A tyrosine stands on a helix of the target, a Rap1a immunity protein domain-containing protein from Shewanella, with a loop to one side and a largely nonpolar helical surface to the other. The binder directed at this site is a nanobody of 118 residues. All structures and outcomes here are computed rather than measured, so real binding may differ.

Target sequence: MKSVYRSFALLALPLLLICNNAKAEVDMGTYLNLCRASQDVCKLMFFSTVDGIKWGVLTNENYRGETDIKTQQHFFCWDELSKKSQSALFDEFFNSLNVNDFSSGTGAQLPLAYAVTASLKAKYPSCKK

Starting nanobody: QVQLVQSGGGLVQAGGSLRLSCAASVRLDGFYLVGWYRQAPGKQRELVADIAVYRPNNYADSGKGRFTISRDNAKNTVYLQMNRLKPEDTAVYYCHAKRLFVKDSSAWGQGTQVTVSS

Backbone model:
Amino acid sequence: MKSVYRSFALLALPLLLICNNAKAEVDMGTYLNLCRASQDVCKLMFFSTVDGIKWGVLTNENYRGETDIKTQQHFFCWDELSKKSQSALFDEFFNSLNVNDFSSGTGAQLPLAYAVTASLKAKYPSCKK
Amino acid sequence: QVQLVQSGGGLVQAGGSLRLSCAASVRLDGFYLVGWYRQAPGKQRELVADIAVYRPNNYADSGKGRFTISRDNAKNTVYLQMNRLKPEDTAVYYCHAKRLFVKDSSAWGQGTQVTVSS
């Protein structure tokens, strides 16, 4: 009886702290700390971020009237990007990452989605001509 | 290699205005941080103003209310408008730009002398 109440109370405190730090976006400083704490969380957040970016870009191309994926190349080269697994993109991101750019200051405050977009843009720039 | 070519500056009387320009050799819209620094003789280089993604423009207290940073991505150029100049604004001004995930991620302009006479 007593251990069950104390276990529930301990679980609630970490959740409240996470909610109290909820910005509009997860920044790179916070993300890299989460990566040091759990590789599973690190990968899950990266994969979800990549999916959001891909669908946001594709949806924008569709609103522009580009409904064929082969013509939706204005921001990313989908011919090259679509060949990559999420795991491969994760490895590319961290292999190209200079951790010192994100340890403090303006770099640490950059949204995760901005950094991931910049990485994908550097590797898979537009191939639409 | 990224080149930042500065223009503007020179000698101006106190109370006057100058506009500094910094033209980039590559697309400026890929940079997450662009800014202006200055260095007076015998002093450390200090931030004057910067533009970073996803936050308001930042101004050092010494120029707040008098200086305005802006960027024109179509011209690949960053500007510093300096109004109501004071003799203590006399320095060499440098533009700076940072980007991610590429070689040459950081660059400095060549410097521009600003001299404010009383």

Numbering runs sequentially along each chain, not by an antibody scheme. That tyrosine is the target's Tyr114, and at the start all three of the nanobody's binding loops reach it. In CDR1, Tyr32 lies against it and the target's Thr106 and Leu110. In CDR2, Val53 meets it while Tyr54 rests on the target's Pro111. In CDR3, Leu100 touches it and the target's Phe102, Ala115 and Ala118, while Phe101 settles into the neighboring helical surface.

Each mutant is built from the best design so far, called the reference, and compared with it. Mutations always refer to the nanobody.

## Mutant 1: positions 54 and 58

With Tyr54 to Met and Asn58 to Asp, both in CDR2, the mutant is predicted to bind more strongly than the starting reference. Tyr54 lies against the target's Pro111, whereas the slimmer, more flexible methionine only grazes Pro111 and Tyr114. Position 58 has no lasting contact as either residue. The contacts do not explain the gain, and neither mutation can be credited alone. Both are carried forward.

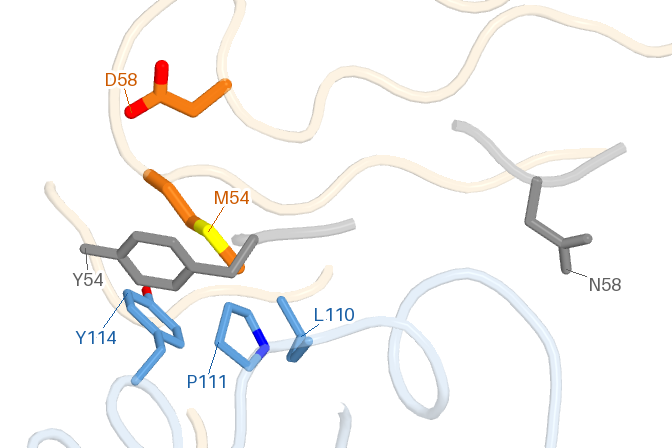
Tyr54 to Met and Asn58 to Asp near the target's Leu110, Pro111 and Tyr114, with old side chains in gray, new ones in orange and target residues in blue. Each close-up shows one of several predicted models, with close polar atoms joined by dashes; the text goes by what most predictions agree on, which may be fewer bonds.

## Mutant 2: position 56

Pro56 to Ile, in CDR2, is expected to destabilize the complex. Neither residue holds a contact with the target here. Proline restricts the backbone, so replacing it may loosen the loop with no new contact to compensate in this setting. The reference stays.

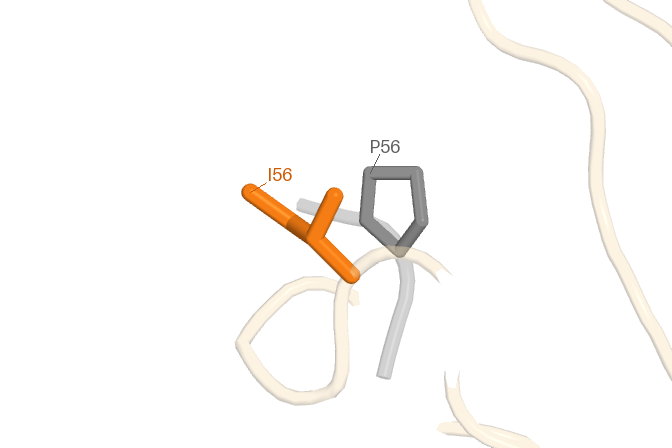
Pro56 to Ile, with no target residue close enough to be drawn.

## Mutant 3: positions 56 and 104

Checked in silico, Pro56 to Ile with Asp104 to Gly in CDR3 looks like a large downgrade. Neither original residue has a steady hold on the target, yet the mutant cannot be placed on it with confidence. The result is worse than with Ile56 alone. Extra freedom in both loops could be responsible, but the contacts offer no explanation. The pair is dropped.

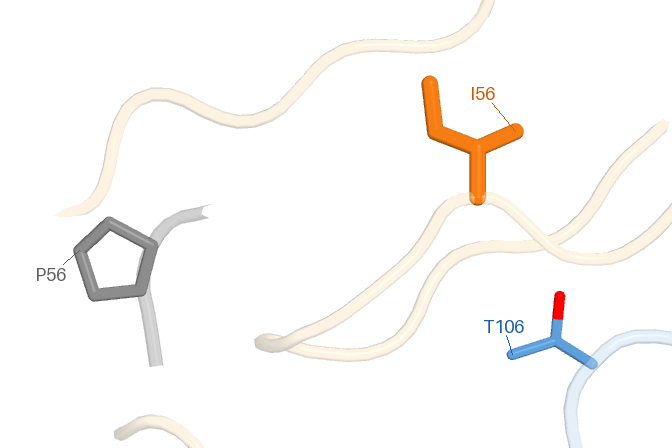
Pro56 to Ile, laid onto the reference pose, with the target's Thr106.

## Mutant 4: position 53

Val53 to Ser, in CDR2, leaves the nanobody a much weaker predicted binder. The valine only brushes the target's Tyr114, and with serine no reliable binding arrangement emerges. So light a contact hardly accounts for the loss. The branched valine may instead help shape this version of the loop, and it stays in the reference.

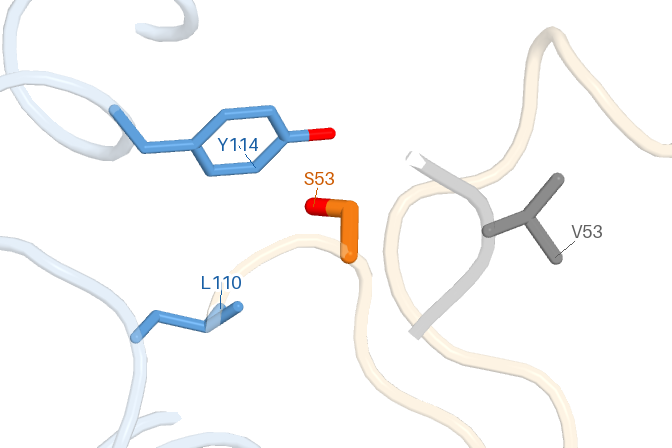
Val53 to Ser, laid onto the reference pose, beside the target's Leu110 and Tyr114.

## Mutant 5: positions 30, 31 and 101

Carrying Gly30 to Tyr and Phe31 to Ile in CDR1, plus Phe101 to Asp in CDR3, the modelled complex appears far less stable than the reference. In the reference, Gly30 skims the target's Tyr114, and Phe31 lies against Tyr114, Thr117 and Ala118. The nanobody's Phe101 nestles among the target's Phe93, Ser96, Leu97, Phe102, Ala115, Ala118 and Ser119.

The mutant has no well-defined position on the target. Burying a charged aspartate in a mostly nonpolar hollow is usually costly, and isoleucine lacks the broad face of a ring. Still, any of these mutations could be responsible, and none is kept.

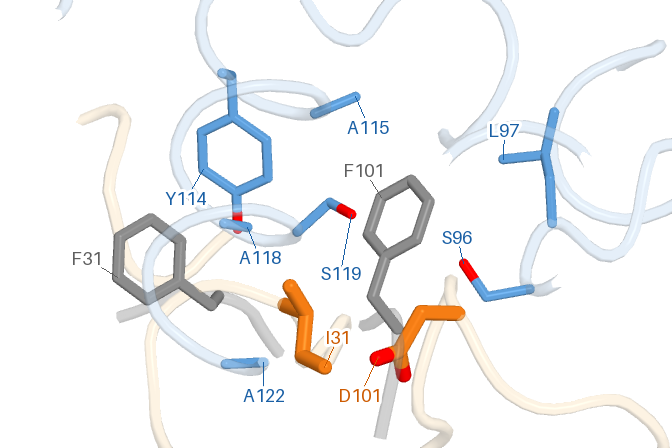
Phe101 to Asp and Phe31 to Ile, with target residues including Leu97, Tyr114, Ala115 and Ala118.

## Mutant 6: position 50

The Asp50 to Arg mutant, altered at the base of CDR2, is computed to bind less strongly than the reference. Asp50 sits against the target's Thr106 and hydrogen bonds with it, including with its backbone. Arginine, longer and oppositely charged, keeps only a glancing touch. The nanobody's Arg55 gains a hydrogen bond to the backbone of the target's Gln109, but apparently this does not make up for the loss. Asp50 stays.

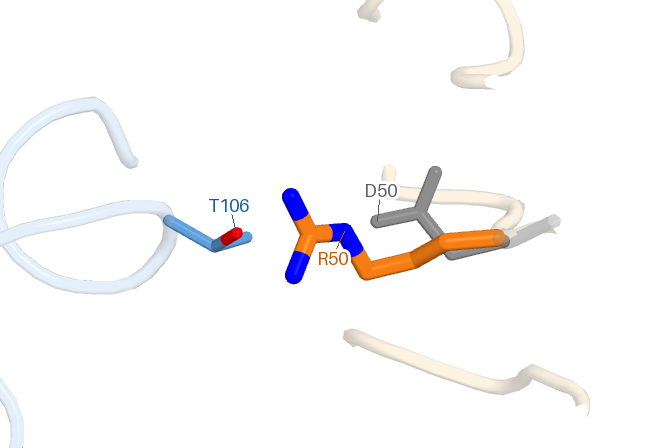
Asp50 to Arg beside the target's Thr106.

## Mutant 7: positions 53, 55 and 56

Together, Val53 to Ser, Arg55 to Gly and Pro56 to Ile are predicted to stabilize the complex greatly. Ser53 brushes the target's Tyr114 as valine does, and position 55 has no steady contact before or after. Ile56, however, now lies against the target's Gln109 and Leu110, which the proline does not engage. Further along CDR2, the backbone of Asn57 hydrogen bonds to the target's Gln109, while Asp58 meets Gly105 and makes a backbone hydrogen bond to Thr106.

Ser53 and Ile56 each score as a setback alone, so their effect depends on their neighbors. Glycine allows backbone angles that other residues disfavor, and Gly55 plausibly lets CDR2 settle along the target's loop, although it is not tested alone. This mutant becomes the reference.

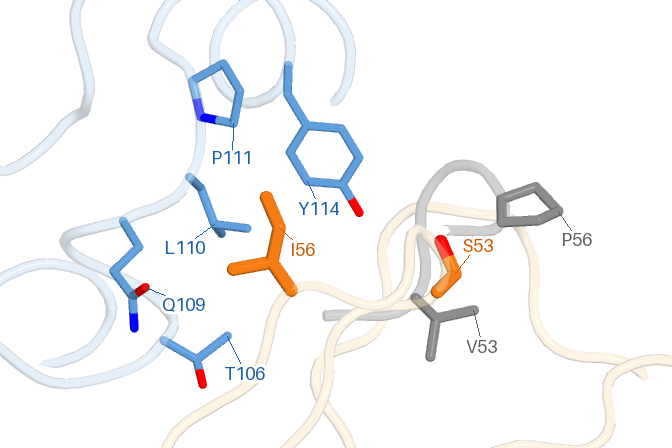
Pro56 to Ile and Val53 to Ser, with the target's Thr106, Gln109, Leu110, Pro111 and Tyr114.

## Mutant 8: position 104

In silico, Asp104 to Gly on its own looks like a wash. This CDR3 position makes no lasting contact with either residue. The same mutation is part of a large predicted loss in mutant 3, so its effect may depend on the rest of the nanobody. With nothing gained, Asp104 is retained.

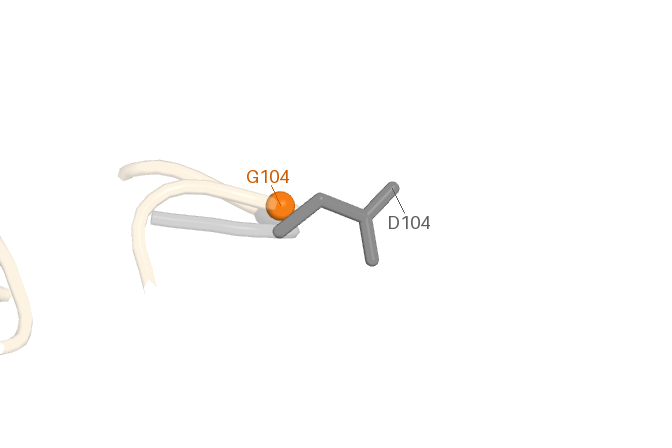
Asp104 to Gly, with no target residue near enough to show.

## Mutant 9: positions 30 and 33

Gly30 to Ser and Leu33 to Ile, both in CDR1, leave the nanobody a far weaker binder in the prediction. In the reference, the backbone of Gly30 hydrogen bonds to the target's Tyr114, and Leu33 rests against Thr106. The mutant finds no convincing fit. Both changes add bulk close to the backbone, but this pair cannot show which matters. Neither is carried forward.

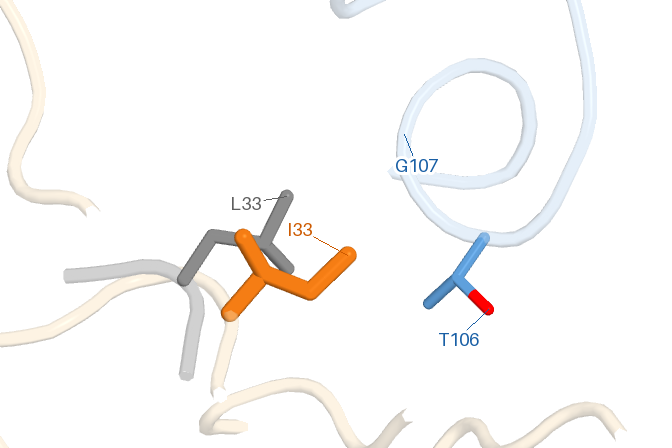
Leu33 to Ile near the target's Thr106 and Gly107.

## Mutant 10: positions 54 and 55

With Met54 to Tyr and Gly55 to Arg, the computed complex appears much less stable than the reference. These mutations restore the starting residues. In the reference, Met54 lies against the target's Tyr114 and Gly55 has no steady contact, while the mutant's placement is uncertain. The remodelled CDR2 may need the glycine's freedom, the methionine's pliable shape, or both. Met54 and Gly55 remain.

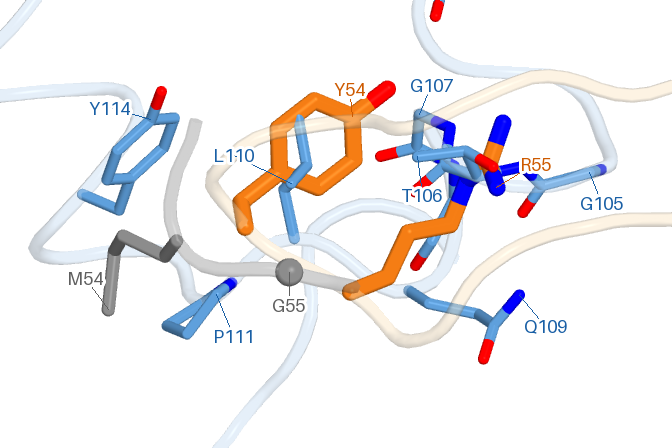
Met54 to Tyr and Gly55 to Arg, laid onto the reference pose, with target residues including Thr106, Gln109, Leu110, Pro111 and Tyr114.

## Mutant 11: position 30

The mutant with only Gly30 to Ser is predicted to bind far less strongly than the reference. Glycine's backbone hydrogen bond to the target's Tyr114 gives way to a complex that cannot be modelled with confidence. Serine has the same backbone groups, so the likely problem is that a side chain disfavors the local conformation of CDR1. This mutation is enough to account for mutant 9, leaving the effect of Ile33 unknown. Gly30 stays.

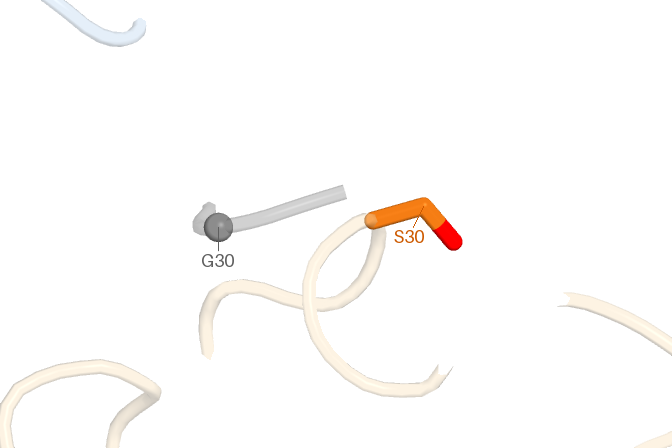
Gly30 to Ser, laid onto the reference pose, with no target residue in drawing range.

## Mutant 12: position 57

Asn57 to Thr, in CDR2, is expected to destabilize the complex severely. Asn57 hydrogen bonds to the target's Gln109 through its backbone, and the threonine mutant yields no dependable structure of the complex. Asparagine tolerates turn geometries that the branched threonine does not, so it may be holding the backbone where that bond can form. The reference is unchanged.

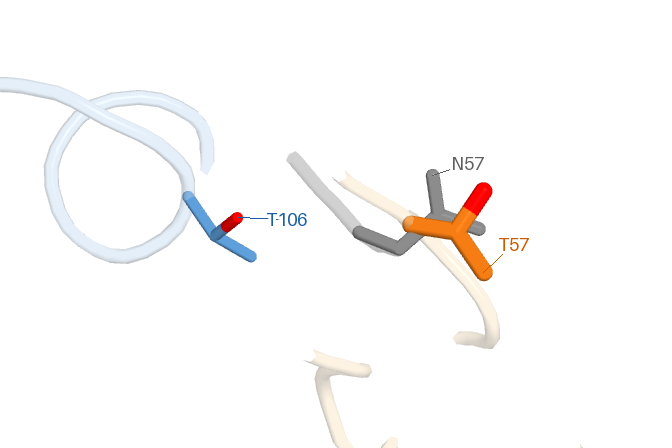
Asn57 to Thr near the target's Thr106.

## Mutant 13: position 34

Val34 to Met, at the end of CDR1, looks like an upgrade in silico. Neither residue has a steady contact with the target, but the nanobody's Met54 now also reaches the target's Leu110. Position 34 typically points into a nanobody's core, where a longer side chain could nudge the loops into a better fit. This mutant becomes the reference.

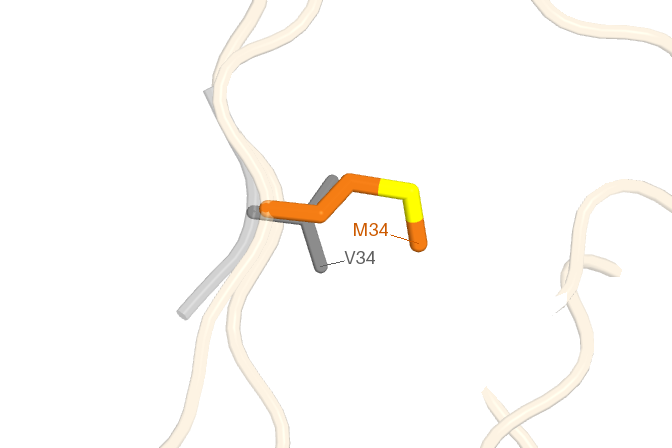
Val34 to Met, with no target residue close enough to appear.

## Mutant 14: position 30

Gly30 to Glu leaves the nanobody a much weaker binder, as modelled. The reference again has the backbone hydrogen bond to the target's Tyr114, and the mutant has no trustworthy placement. Small, neutral serine and long, charged glutamate fare alike, which suggests that having a side chain at all is the difficulty. The tyrosine in mutant 5 is consistent with this. Glycine is kept.

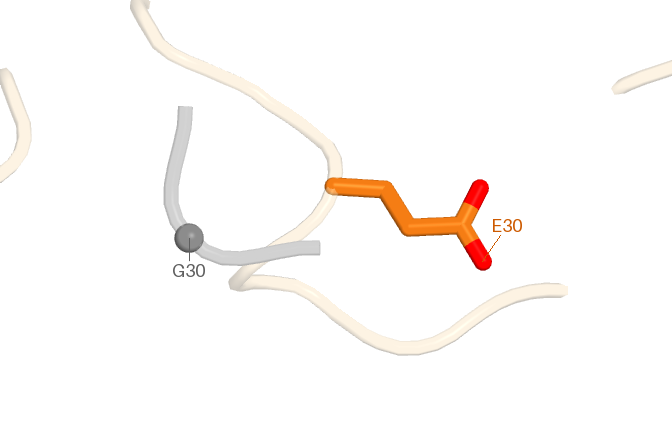
Gly30 to Glu, laid onto the reference pose, with no target residue near enough to draw.

## Mutant 15: positions 58 and 99

Carrying Asp58 to Ser in CDR2 and Arg99 to Gln in CDR3, the predicted complex appears less stable than the reference. Ser58 keeps the contact with the target's Gly105 and the backbone hydrogen bond to Thr106, and trades aspartate's packing against Thr106 for further hydrogen bonding to it. Gln99 loses the hydrogen bond that arginine makes to the backbone of the target's Ala118.

Elsewhere, the nanobody's Ser53 gains a hydrogen bond to the target's Tyr114, and Met54 shifts from Leu110 to Pro111. Added hydrogen bonds evidently do not guarantee a better design. The lost arginine anchor is a plausible cause, though the mutations are not separated. Neither is kept.

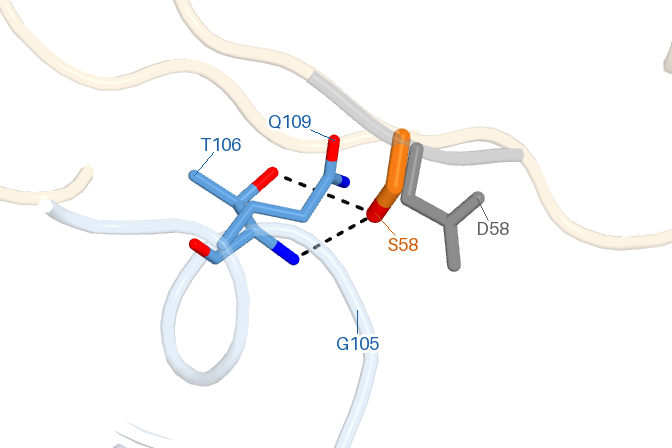
Asp58 to Ser with the target's Gly105, Thr106 and Gln109.

## The resulting design

The best design overall is mutant 13, which carries Val34 to Met, Val53 to Ser, Tyr54 to Met, Arg55 to Gly, Pro56 to Ile and Asn58 to Asp. It is predicted to bind far more strongly than the start, with a confidently modelled interface.

Final nanobody: QVQLVQSGGGLVQAGGSLRLSCAASVRLDGFYLMGWYRQAPGKQRELVADIASMGINDYADSGKGRFTISRDNAKNTVYLQMNRLKPEDTAVYYCHAKRLFVKDSSAWGQGTQVTVSS

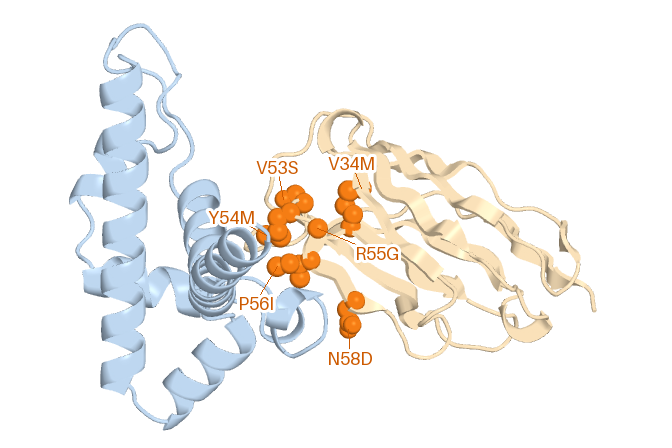
The whole final complex, with the target in pale blue, the nanobody in pale orange and the side chains that differ from the start as orange spheres.

## What this target wants

On the target's helices, the predictions favor large nonpolar side chains. The nanobody's Phe101 fills the hollow around the target's Phe93, Leu97 and Ala115, Leu100 meets Phe102, and Phe31 spans Phe75, Tyr114, Thr117, Ala118 and Lys121. Beside them, the nanobody's Arg99 hydrogen bonds to the backbone of the target's Ala118, and Lys98 forms a salt bridge with the target's Asp101. Support for these residues comes from the modelled contacts, since none is mutated alone.

Along the target's loop, the predictions favor a closely fitted CDR2. Nonpolar Met54 and Ile56 cover the target's Leu110, the short acidic Asp50 hydrogen bonds to Thr106, and the backbones of Asn57 and Asp58 bond to Gln109 and Thr106. Ser53, Gly55 and Ile56 are favored as a set, with Met34 helping from outside the interface.

The predictions argue against replacing Gly30, whose backbone engages the target's Tyr114, and against threonine at position 57, arginine at position 50, or restoring Tyr54 and Arg55 together. Residues that appear to set the shape of a loop deserve as much care as those whose side chains touch the target.